The target is a nitroreductase family protein from the Terrabacteria group.

Target sequence: MEFNELILKRRSVRNFIKKEIDDNIILEAINDSTNCPSWKNSQVSRFYLIKNEETINKINCALPSFNQESSKNTKLVITTFINNRSGFNKETGLAESELGNNFGLYDLGLSNAYFILALKNRGLDSLIMGIRNEELLRKICNIPTSETIVSVIAAGYSEIVPIRPKKKNASDITKIL

Starting binder: MYRFTWKEWQDPEFGEVIFLLYNAFYNGSEESRREVERYLRSDDPETRRIAGLAVIAVAQLAEDLADEVYEFAREVI

Modelled complex:
């Protein structure tokens, strides 16, 4: 798909059809996302692909009820970043950025943007869900305390094209100095 | 800004109205719009209260919908 078309067609989708999802498509989209930049190529982004229905049911208890509804018929991907690496000096262990550990969050944002665009380019729609019970997700998925859990991304097929939300123009968000 | 508890986030009726509001306003679903109207006009005061909270939740979760959702609710009630 052409890039300009892709960025317009990718939408937060909240209705997914019942259709079998090939995990290899999701893994290929994760591979595409590894092309994103990161601080000193630290590659701190991590993905937990949840395909097992029993595990999905447990994870639903960590989502608000409306997102349990919105993410029916999907595969779930929990995204995290490794703490205290991006933005840090490897030898001293001290932060090299005033953002501290938040630089890992910045890197994860780039990674997940590549990922959701790669999903759309491969025929899958997605929803990023930011309200979740972190402690429960960590327990269910055995996510180490060395990682910060950020979002749960639903990936699946949709036949609905949502109404595009109103977007700000570049002039609304840019100062030329 | 209204802060919702985890018990509210897990409430199935609260979640259902939020999901219906998303369908009504992001997907143009007239059926979902009518379903929300039934919640907002319910004879049960607790159901009306939960539906009102869901309107607030959607307005906070989806800033781009806030004006439309509040106007819709104002005209239904």
């Amino acid at each position: 798909m052409e890039f300009n078309e892709l960025i317009l067609k990718r939408r937060s989708v909240r209705n997914f059809i019942k259709k079998e999802i090939d995990d290899n498509i999701i893994l290929e989209a994760i591979n595409d996302s590894t092309n994103c930049p990161s601080w000193k190529n630290s590659q701190v982004s991590r993905f937990y692909l949840i395909k097992n229905e029993e595990t999905i049911n447990k994870i639903n208890c960590a989502l608000p009820s409306f997102n349990q509804e919105s993410s029916k018929n999907t595969k779930l991907v929990i995204t995290t970043f490794i703490n205290n690496r991006s933005g840090f000096n490897k030898e001293t262990g001290l932060a090299e950025s005033e953002l501290g550990n938040n630089f890992g969050l910045y890197d994860l944002g780039l990674s997940n943007a590549y990922f959701i665009l790669a999903l759309k380019n491969r025929g899958l729609d997605s929803l990023i869900m930011g309200i979740r019970n972190e402690e429960l997700l960590r327990k269910i998925c055995n996510i180490p305390t060395s990682e910060t859990i950020v979002s749960v991304i639903a990936a699946g097929y949709s036949e609905i094209v949502p109404i595009r939300p109103k977007k700000k123009n570049a002039s609304d968000i840019t100062k030329i100095l | 800004m209204y802060r919702f508890t985890w018990k509210e986030w897990q409430d199935p009726e609260f979640g259902e109205v939020i999901f219906l509001l998303y369908n009504a306003f992001y997907n143009g679903s007239e059926e979902s719009r009518r379903e929300v109207e039934r919640y907002l006009r319910s004879d049960d005061p607790e159901t009306r209260r939960i539906a009102g909270l869901a309107v607030i939740a959607v307005a906070q979760l989806a800033e781009d919908l806030a004006d439309e959702v509040y106007e819709f609710a104002r005209e239904v009630i």

Every structure and every effect on binding described here is a computed prediction rather than a measurement.

The first trial, F19L+Y26F, underperforms in silico against the starting binder, which remains the template. Both substitutions lie in the binder's second helix. Phe19 rests against target Glu69 and Ser70, whereas Leu19 meets Phe66 and Glu69. Tyr26 packs against target Arg14 and shares a backbone hydrogen bond with Ile163, but Phe26 only grazes Ile163. Binder Asn23 and Asn27 also lose their hydrogen bonds to target Asn15, suggesting that two conservative changes together loosen this stretch of helix.

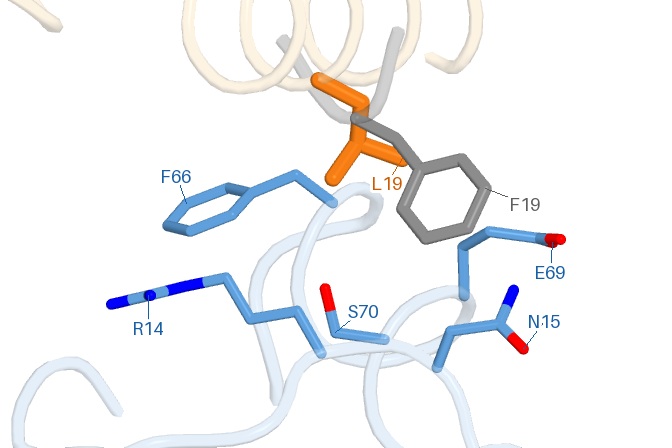
F19L near target Arg14, Asn15, Phe66, Glu69 and Ser70, with the old side chain in gray, the new one in orange and target residues in blue. In every panel, a dashed line is a polar contact in that particular model; the text follows the consensus of the predictions, so the two can differ.

F19H+Y22F+G28R is predicted to boost binding and becomes the template. His19 keeps the contacts with target Glu69 and Ser70 and adds hydrogen bonds to Asn15 and Ser70. Phe22, a turn along the helix, lies against target Arg14 and Phe66 as the tyrosine did. In the following loop, Arg28 packs against target Ile163, which glycine hardly reached. Histidine plausibly suits its polar surroundings by offering a flat ring that can also hydrogen bond, although the gain cannot be assigned to any one substitution.

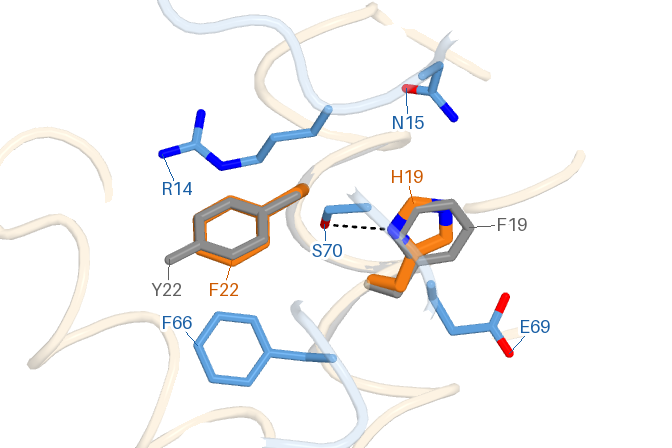
F19H and Y22F beside target Arg14, Asn15, Phe66, Glu69 and Ser70.

R28N+D64M ranks worse than this new template and is dropped. Asn28 still contacts target Ile163, and Met64, in the binder's fifth helix, leans on target Pro165 where aspartate only brushed it. Binder Gln10 also gains a hydrogen bond to the backbone of target Cys61. These contacts do not explain the decline.

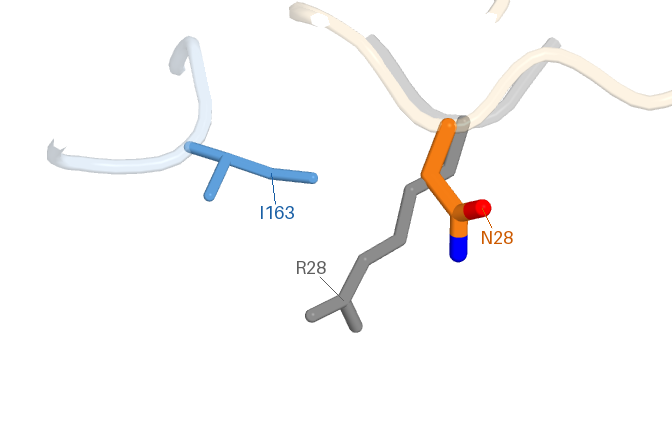
R28N next to target Ile163.

The calculation strongly disfavors I18Y+H19S. In the second helix, Tyr18 meets target Phe66 as isoleucine did, but Ser19 gives up the histidine's hydrogen bonds and packing, and merely skims Phe66. Despite some new contacts from the first helix, binder Phe22 loses target Phe66, binder Asn23 loses Asn15, and binder Tyr26 loses Arg14. Serine may be too short to bridge the site, and the larger residue beside it may displace its neighbors.

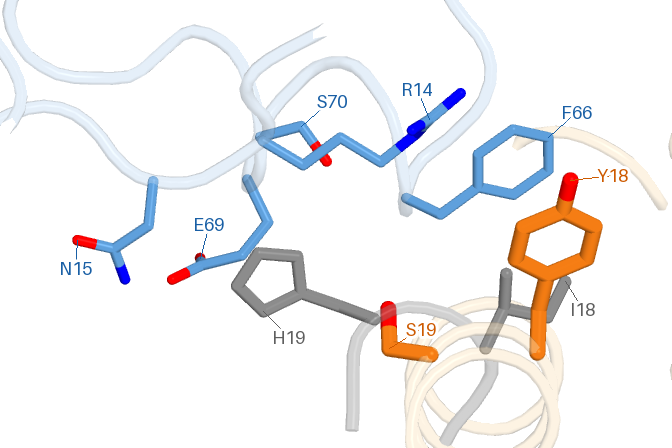
H19S and I18Y with target Arg14, Asn15, Phe66, Glu69 and Ser70.

Q10N+F22E+F25L is predicted to be severely damaging. In the template, Gln10 of the first helix hydrogen bonds to the backbone of target Leu63, Phe22 covers target Arg14 and Phe66, and Phe25 lightly touches target Ile163. The variant cannot be placed reliably, so its contacts are unknown. A carboxylate next to the Phe66 ring could be costly, as could the shorter reach of Asn10.

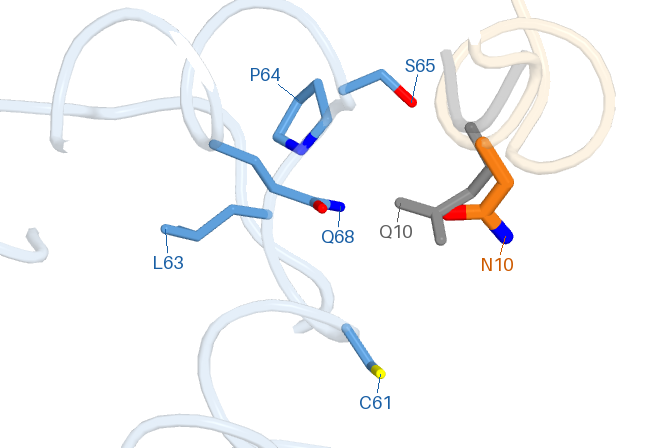
Q10N near target Cys61, Leu63, Pro64, Ser65 and Gln68.

P12K+F22Y is predicted to be tolerated, ranking about level with the template, which is kept. Lys12, early in the second helix, has the same faint contact with target Ser65 as proline. Tyr22 preserves the packing against target Arg14 and Phe66, although binder Tyr26 loses its contact with Arg14. Either ring appears acceptable at position 22, which suggests that Y22F contributes little to the earlier gain.

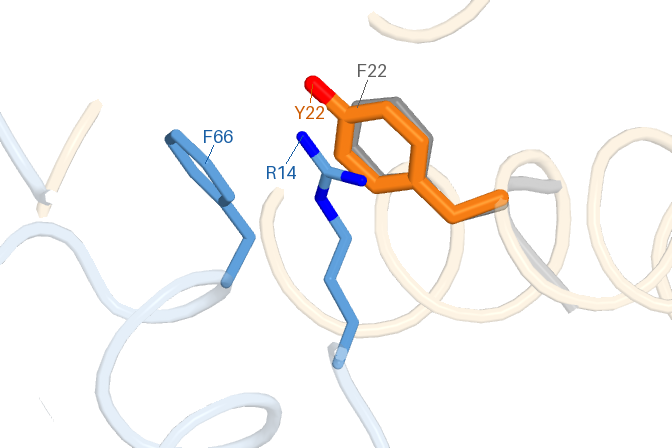
F22Y with target Arg14 and Phe66.

E13L+F14L outperforms the template in silico, and both substitutions are carried forward. Neither of these second-helix positions has a lasting contact with the target before or after the change, so the interface offers no direct explanation. Leucine favors helices and might steady the segment that presents binder His19 and Phe22, but that is an inference, and the two substitutions are not tested separately.

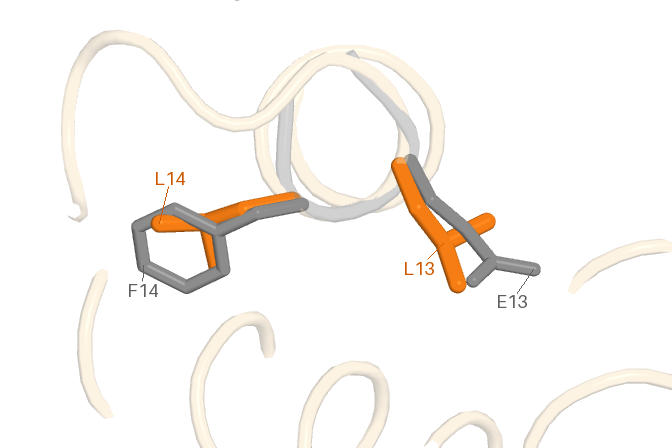
E13L and F14L on the binder, with no target residue close enough to be drawn.

Against the updated template, G15M+F22G+Y26L ranks far worse. Binder Gly15 sits just within reach of target Ser65, Phe66 and Glu69, while the rings of binder Phe22 and Tyr26 both lie against target Arg14. No dependable arrangement of the complex emerges for the variant. Removing both rings probably strips away important packing, while glycine may weaken the second helix and methionine may crowd the target.

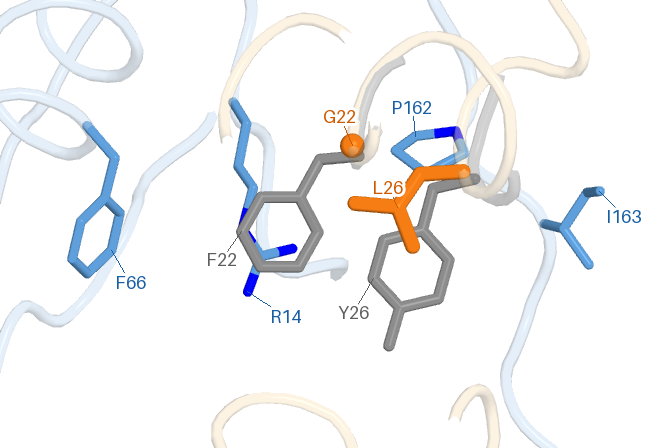
Y26L and F22G, with the variant laid onto the earlier design's pose, near target Arg14, Phe66, Pro162 and Ile163.

W6Q+F22L+N23D is predicted to diminish binding sharply. Trp6, in the first helix, spreads across target Ala62, Leu63, Pro64, Arg132 and Asn133, whereas Gln6 scarcely reaches Asn133. Leu22 keeps target Arg14 but loses Phe66. Asp23 lacks the asparagine's hydrogen bond to target Asn15, and binder His19 loses its bond to that residue too. Aspartate cannot donate a side-chain hydrogen bond as an amide can, but with all three sites weakened, the cause remains open.

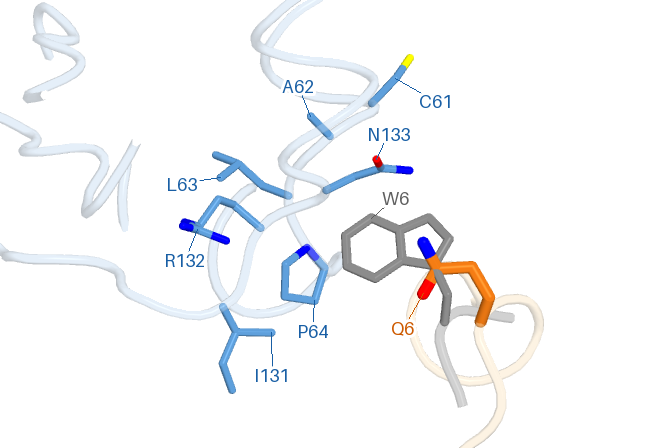
W6Q beside target Cys61 to Pro64 and Ile131 to Asn133.

W9Y+R28K+L61R also underperforms by a wide margin in silico. Tyr9, in the first helix, retains the tryptophan's packing against target Pro64, Phe66 and Ile131 and its backbone hydrogen bonds with Ser65. Lys28 stays on target Ile163. In the fourth helix, Arg61 touches target Phe66 as leucine did and adds Ile131. No lost contact accounts for the result. Burying a charge among nonpolar side chains is one possible cost, and the smaller ring at position 9 is another.

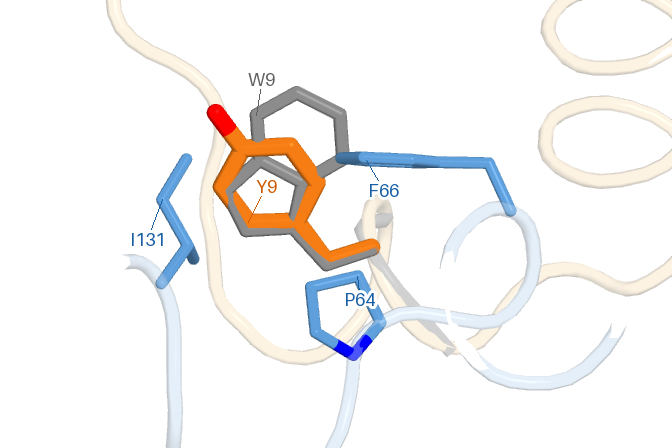
W9Y with target Pro64, Phe66 and Ile131.

W6Q+D64L is heavily disfavored by the calculation. Gln6 again trades the broad footprint of tryptophan for a glancing contact with target Asn133. Binder Asp64 rests on target Pro165 in this template, while Leu64 only skirts Pro165 and Lys166. The recurring loss suggests that a narrow, polar side chain cannot replace the indole ring, although W6Q is never tried alone.

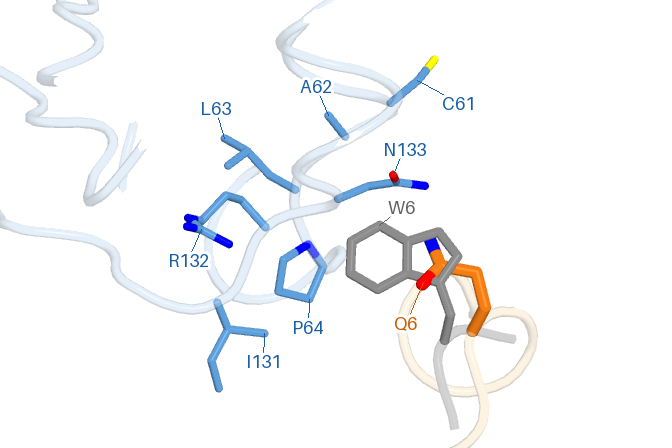
W6Q among target residues including Ala62, Leu63, Pro64, Arg132 and Asn133.

A66E+E68D is neutral in the calculation and is not adopted. Both positions belong to the binder's fifth helix, and neither engages the target consistently in either form. Adding one acidic side chain and shortening another seems to matter little here.

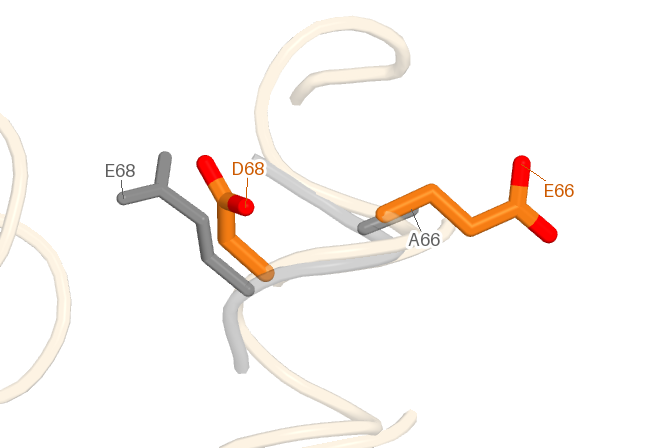
A66E and E68D on the binder, with no target residue near enough to show.

A66E+E71A ranks about the same as the template, which again stands. The pair effectively moves a negative charge along the fifth helix. Old and new residues alike lack stable contact with the target, consistent with the unchanged prediction.

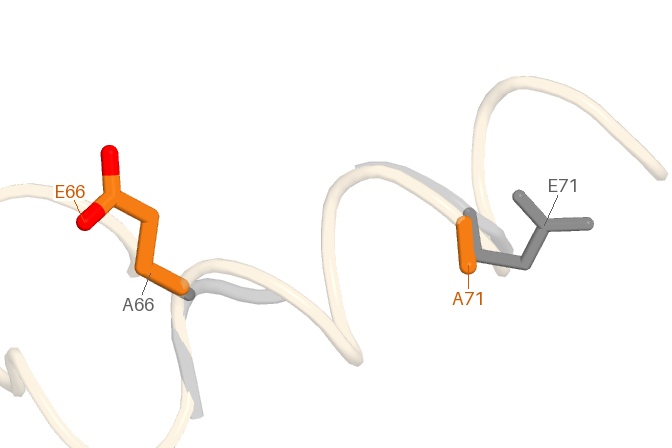
A66E and E71A on the binder, with no target residue within drawing range.

P12S+N23H is predicted to be highly damaging. Ser12 loses the proline's light touch on target Ser65. His23 abandons the hydrogen bond to target Asn15, instead bonding to Ser65 and packing against Ser65 and Phe66 as the binder shifts position. Binder His19 and Tyr26 find new contacts, but binder Trp9 loses target Pro64 and its backbone-to-backbone bond with Ser65. The small amide of Asn23 may help hold the original alignment.

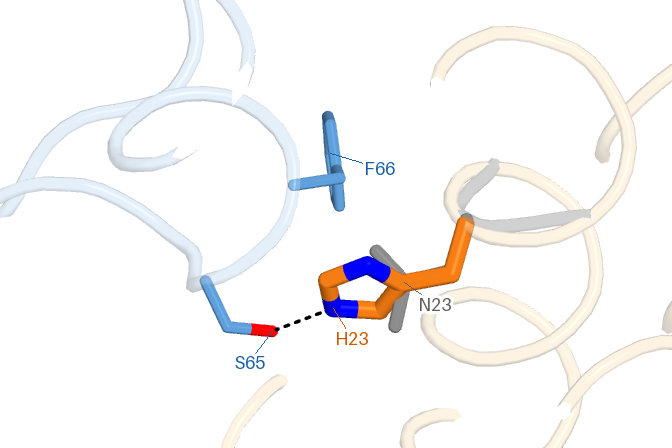
N23H near target Ser65 and Phe66, with the old binder laid onto the new pose.

With N23Y+R28L+L61I, the design ranks far worse. Leu28 and Ile61 maintain the contacts with target Ile163 and Phe66, respectively. Tyr23, however, presses against target Asn15 without the asparagine's hydrogen bond, and binder His19 and Asn27 lose their bonds to Asn15 as well. A likely reading is that the bulky ring disrupts the whole polar network around that residue.

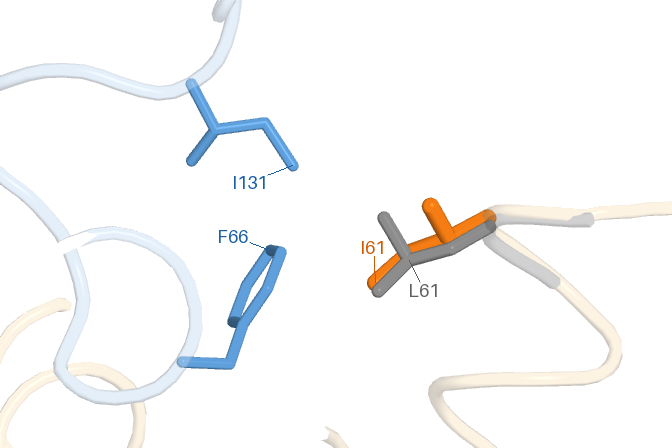
L61I beside target Phe66 and Ile131.

H19N+N23I+N27Q is predicted to diminish binding greatly. All three original residues, on successive turns of the second helix, hydrogen bond to target Asn15, and none of their replacements does. Asn19 still reaches target Glu69 and bonds to Ser70, Ile23 offers target Asn15 only a nonpolar surface, and Gln27 keeps target Ile160 while adding Pro162. Packing apparently cannot make up for leaving the Asn15 amide without these partners.

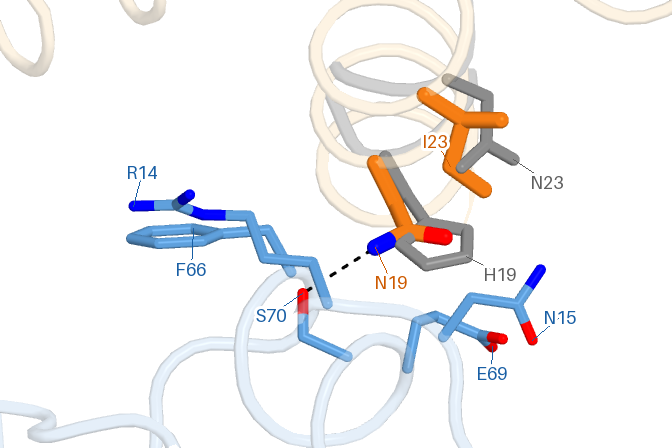
H19N and N23I with target Arg14, Asn15, Phe66, Glu69 and Ser70.

The calculation strongly disfavors W6Y+R28L. Tyr6 keeps target Asn133 and forms a hydrogen bond to the backbone of Cys61, but loses the tryptophan's contacts with Ala62, Leu63, Pro64 and Arg132. Leu28 lies against target Ile163 as arginine did. The contacts point to ring size at position 6 mattering more than an extra hydrogen bond, though losing Arg28 may also contribute.

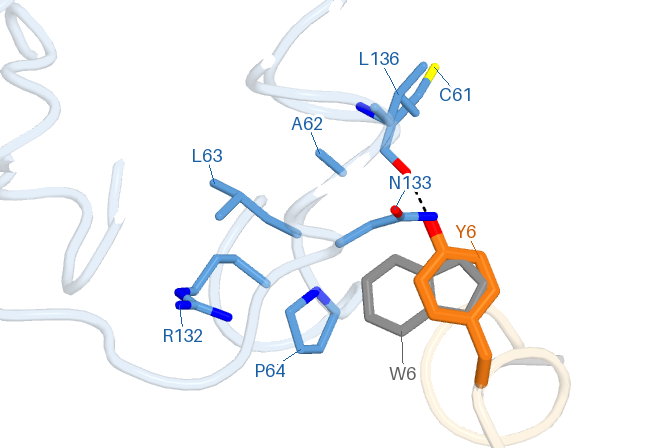
W6Y near target Cys61 to Pro64, Arg132, Asn133 and Leu136.

F22M+Y26H underperforms the template in silico. Met22 holds on to target Arg14 but loses Phe66, while His26 preserves the backbone hydrogen bond with target Ile163 but no longer packs against Arg14. A flexible chain and a smaller ring seem to cover this surface less well than phenylalanine and tyrosine.

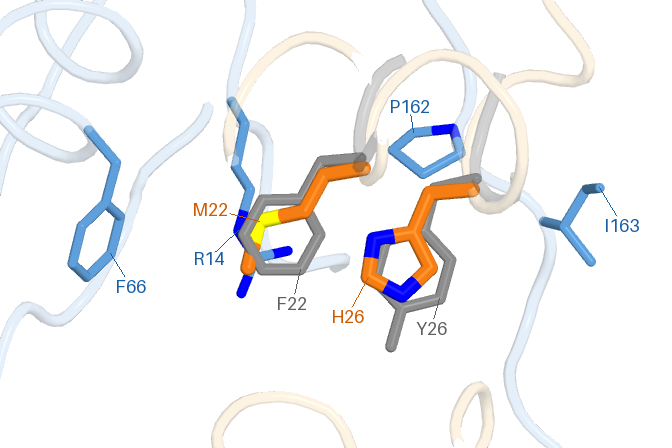
Y26H and F22M beside target Arg14, Phe66, Pro162 and Ile163.

The best design overall is the template carrying E13L+F14L+F19H+Y22F+G28R. It ranks better than the starting binder, and its interface is predicted with confidence.

Final binder: MYRFTWKEWQDPLLGEVIHLLFNAFYNRSEESRREVERYLRSDDPETRRIAGLAVIAVAQLAEDLADEVYEFAREVI

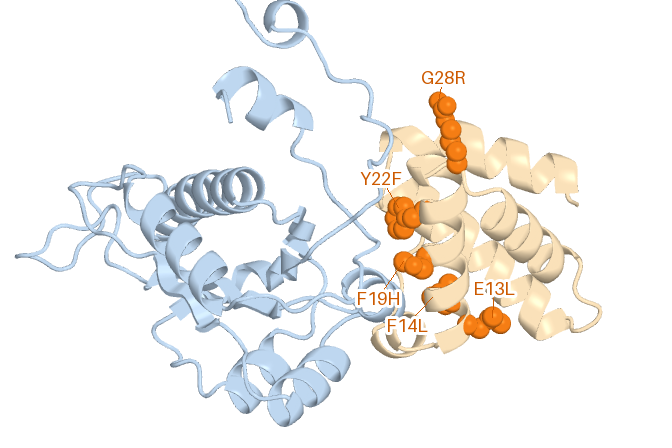
The whole final complex, with the target in pale blue, the binder in pale orange and the side chains that differ from the start as orange spheres.

The predictions favor a binder that combines broad aromatic packing with a compact hydrogen-bond network. In the first helix, that means tryptophan at position 6, spanning target Ala62 to Pro64, Arg132 and Asn133. Binder Trp9 covers target Pro64, Phe66 and Ile131, while the backbone of binder residues 9 to 11 bonds to target Ser65 and binder Gln10 bonds to the backbone of target Leu63. In the second helix, His19, Asn23 and Asn27 are the preferred partners for target Asn15, with the histidine also bonding to Ser70. Phenylalanine or tyrosine at binder position 22 covers target Arg14 and Phe66, and binder Tyr26 links target Arg14 and Ile163. The binder's nonpolar Ile18 and Leu61 complete the packing around Phe66, and its Arg28 and Asp64 meet target Ile163 and Pro165. Leucines at binder positions 13 and 14 are favored as a pair despite having no steady target contact.

The calculation disfavors designs that shrink Trp6, remove the ring at position 22, replace Tyr26, or put acidic, bulky or nonpolar residues at position 23. Every variant that replaces Arg28, Leu61 or Asp64 also ranks worse, even where the contact survives. Because these substitutions all come in combinations, each individual preference is an inference. The charge changes tried at binder positions 66, 68 and 71 appear tolerated, so they are a safer place for variation than the aromatic contacts or the hydrogen bonds to target Asn15.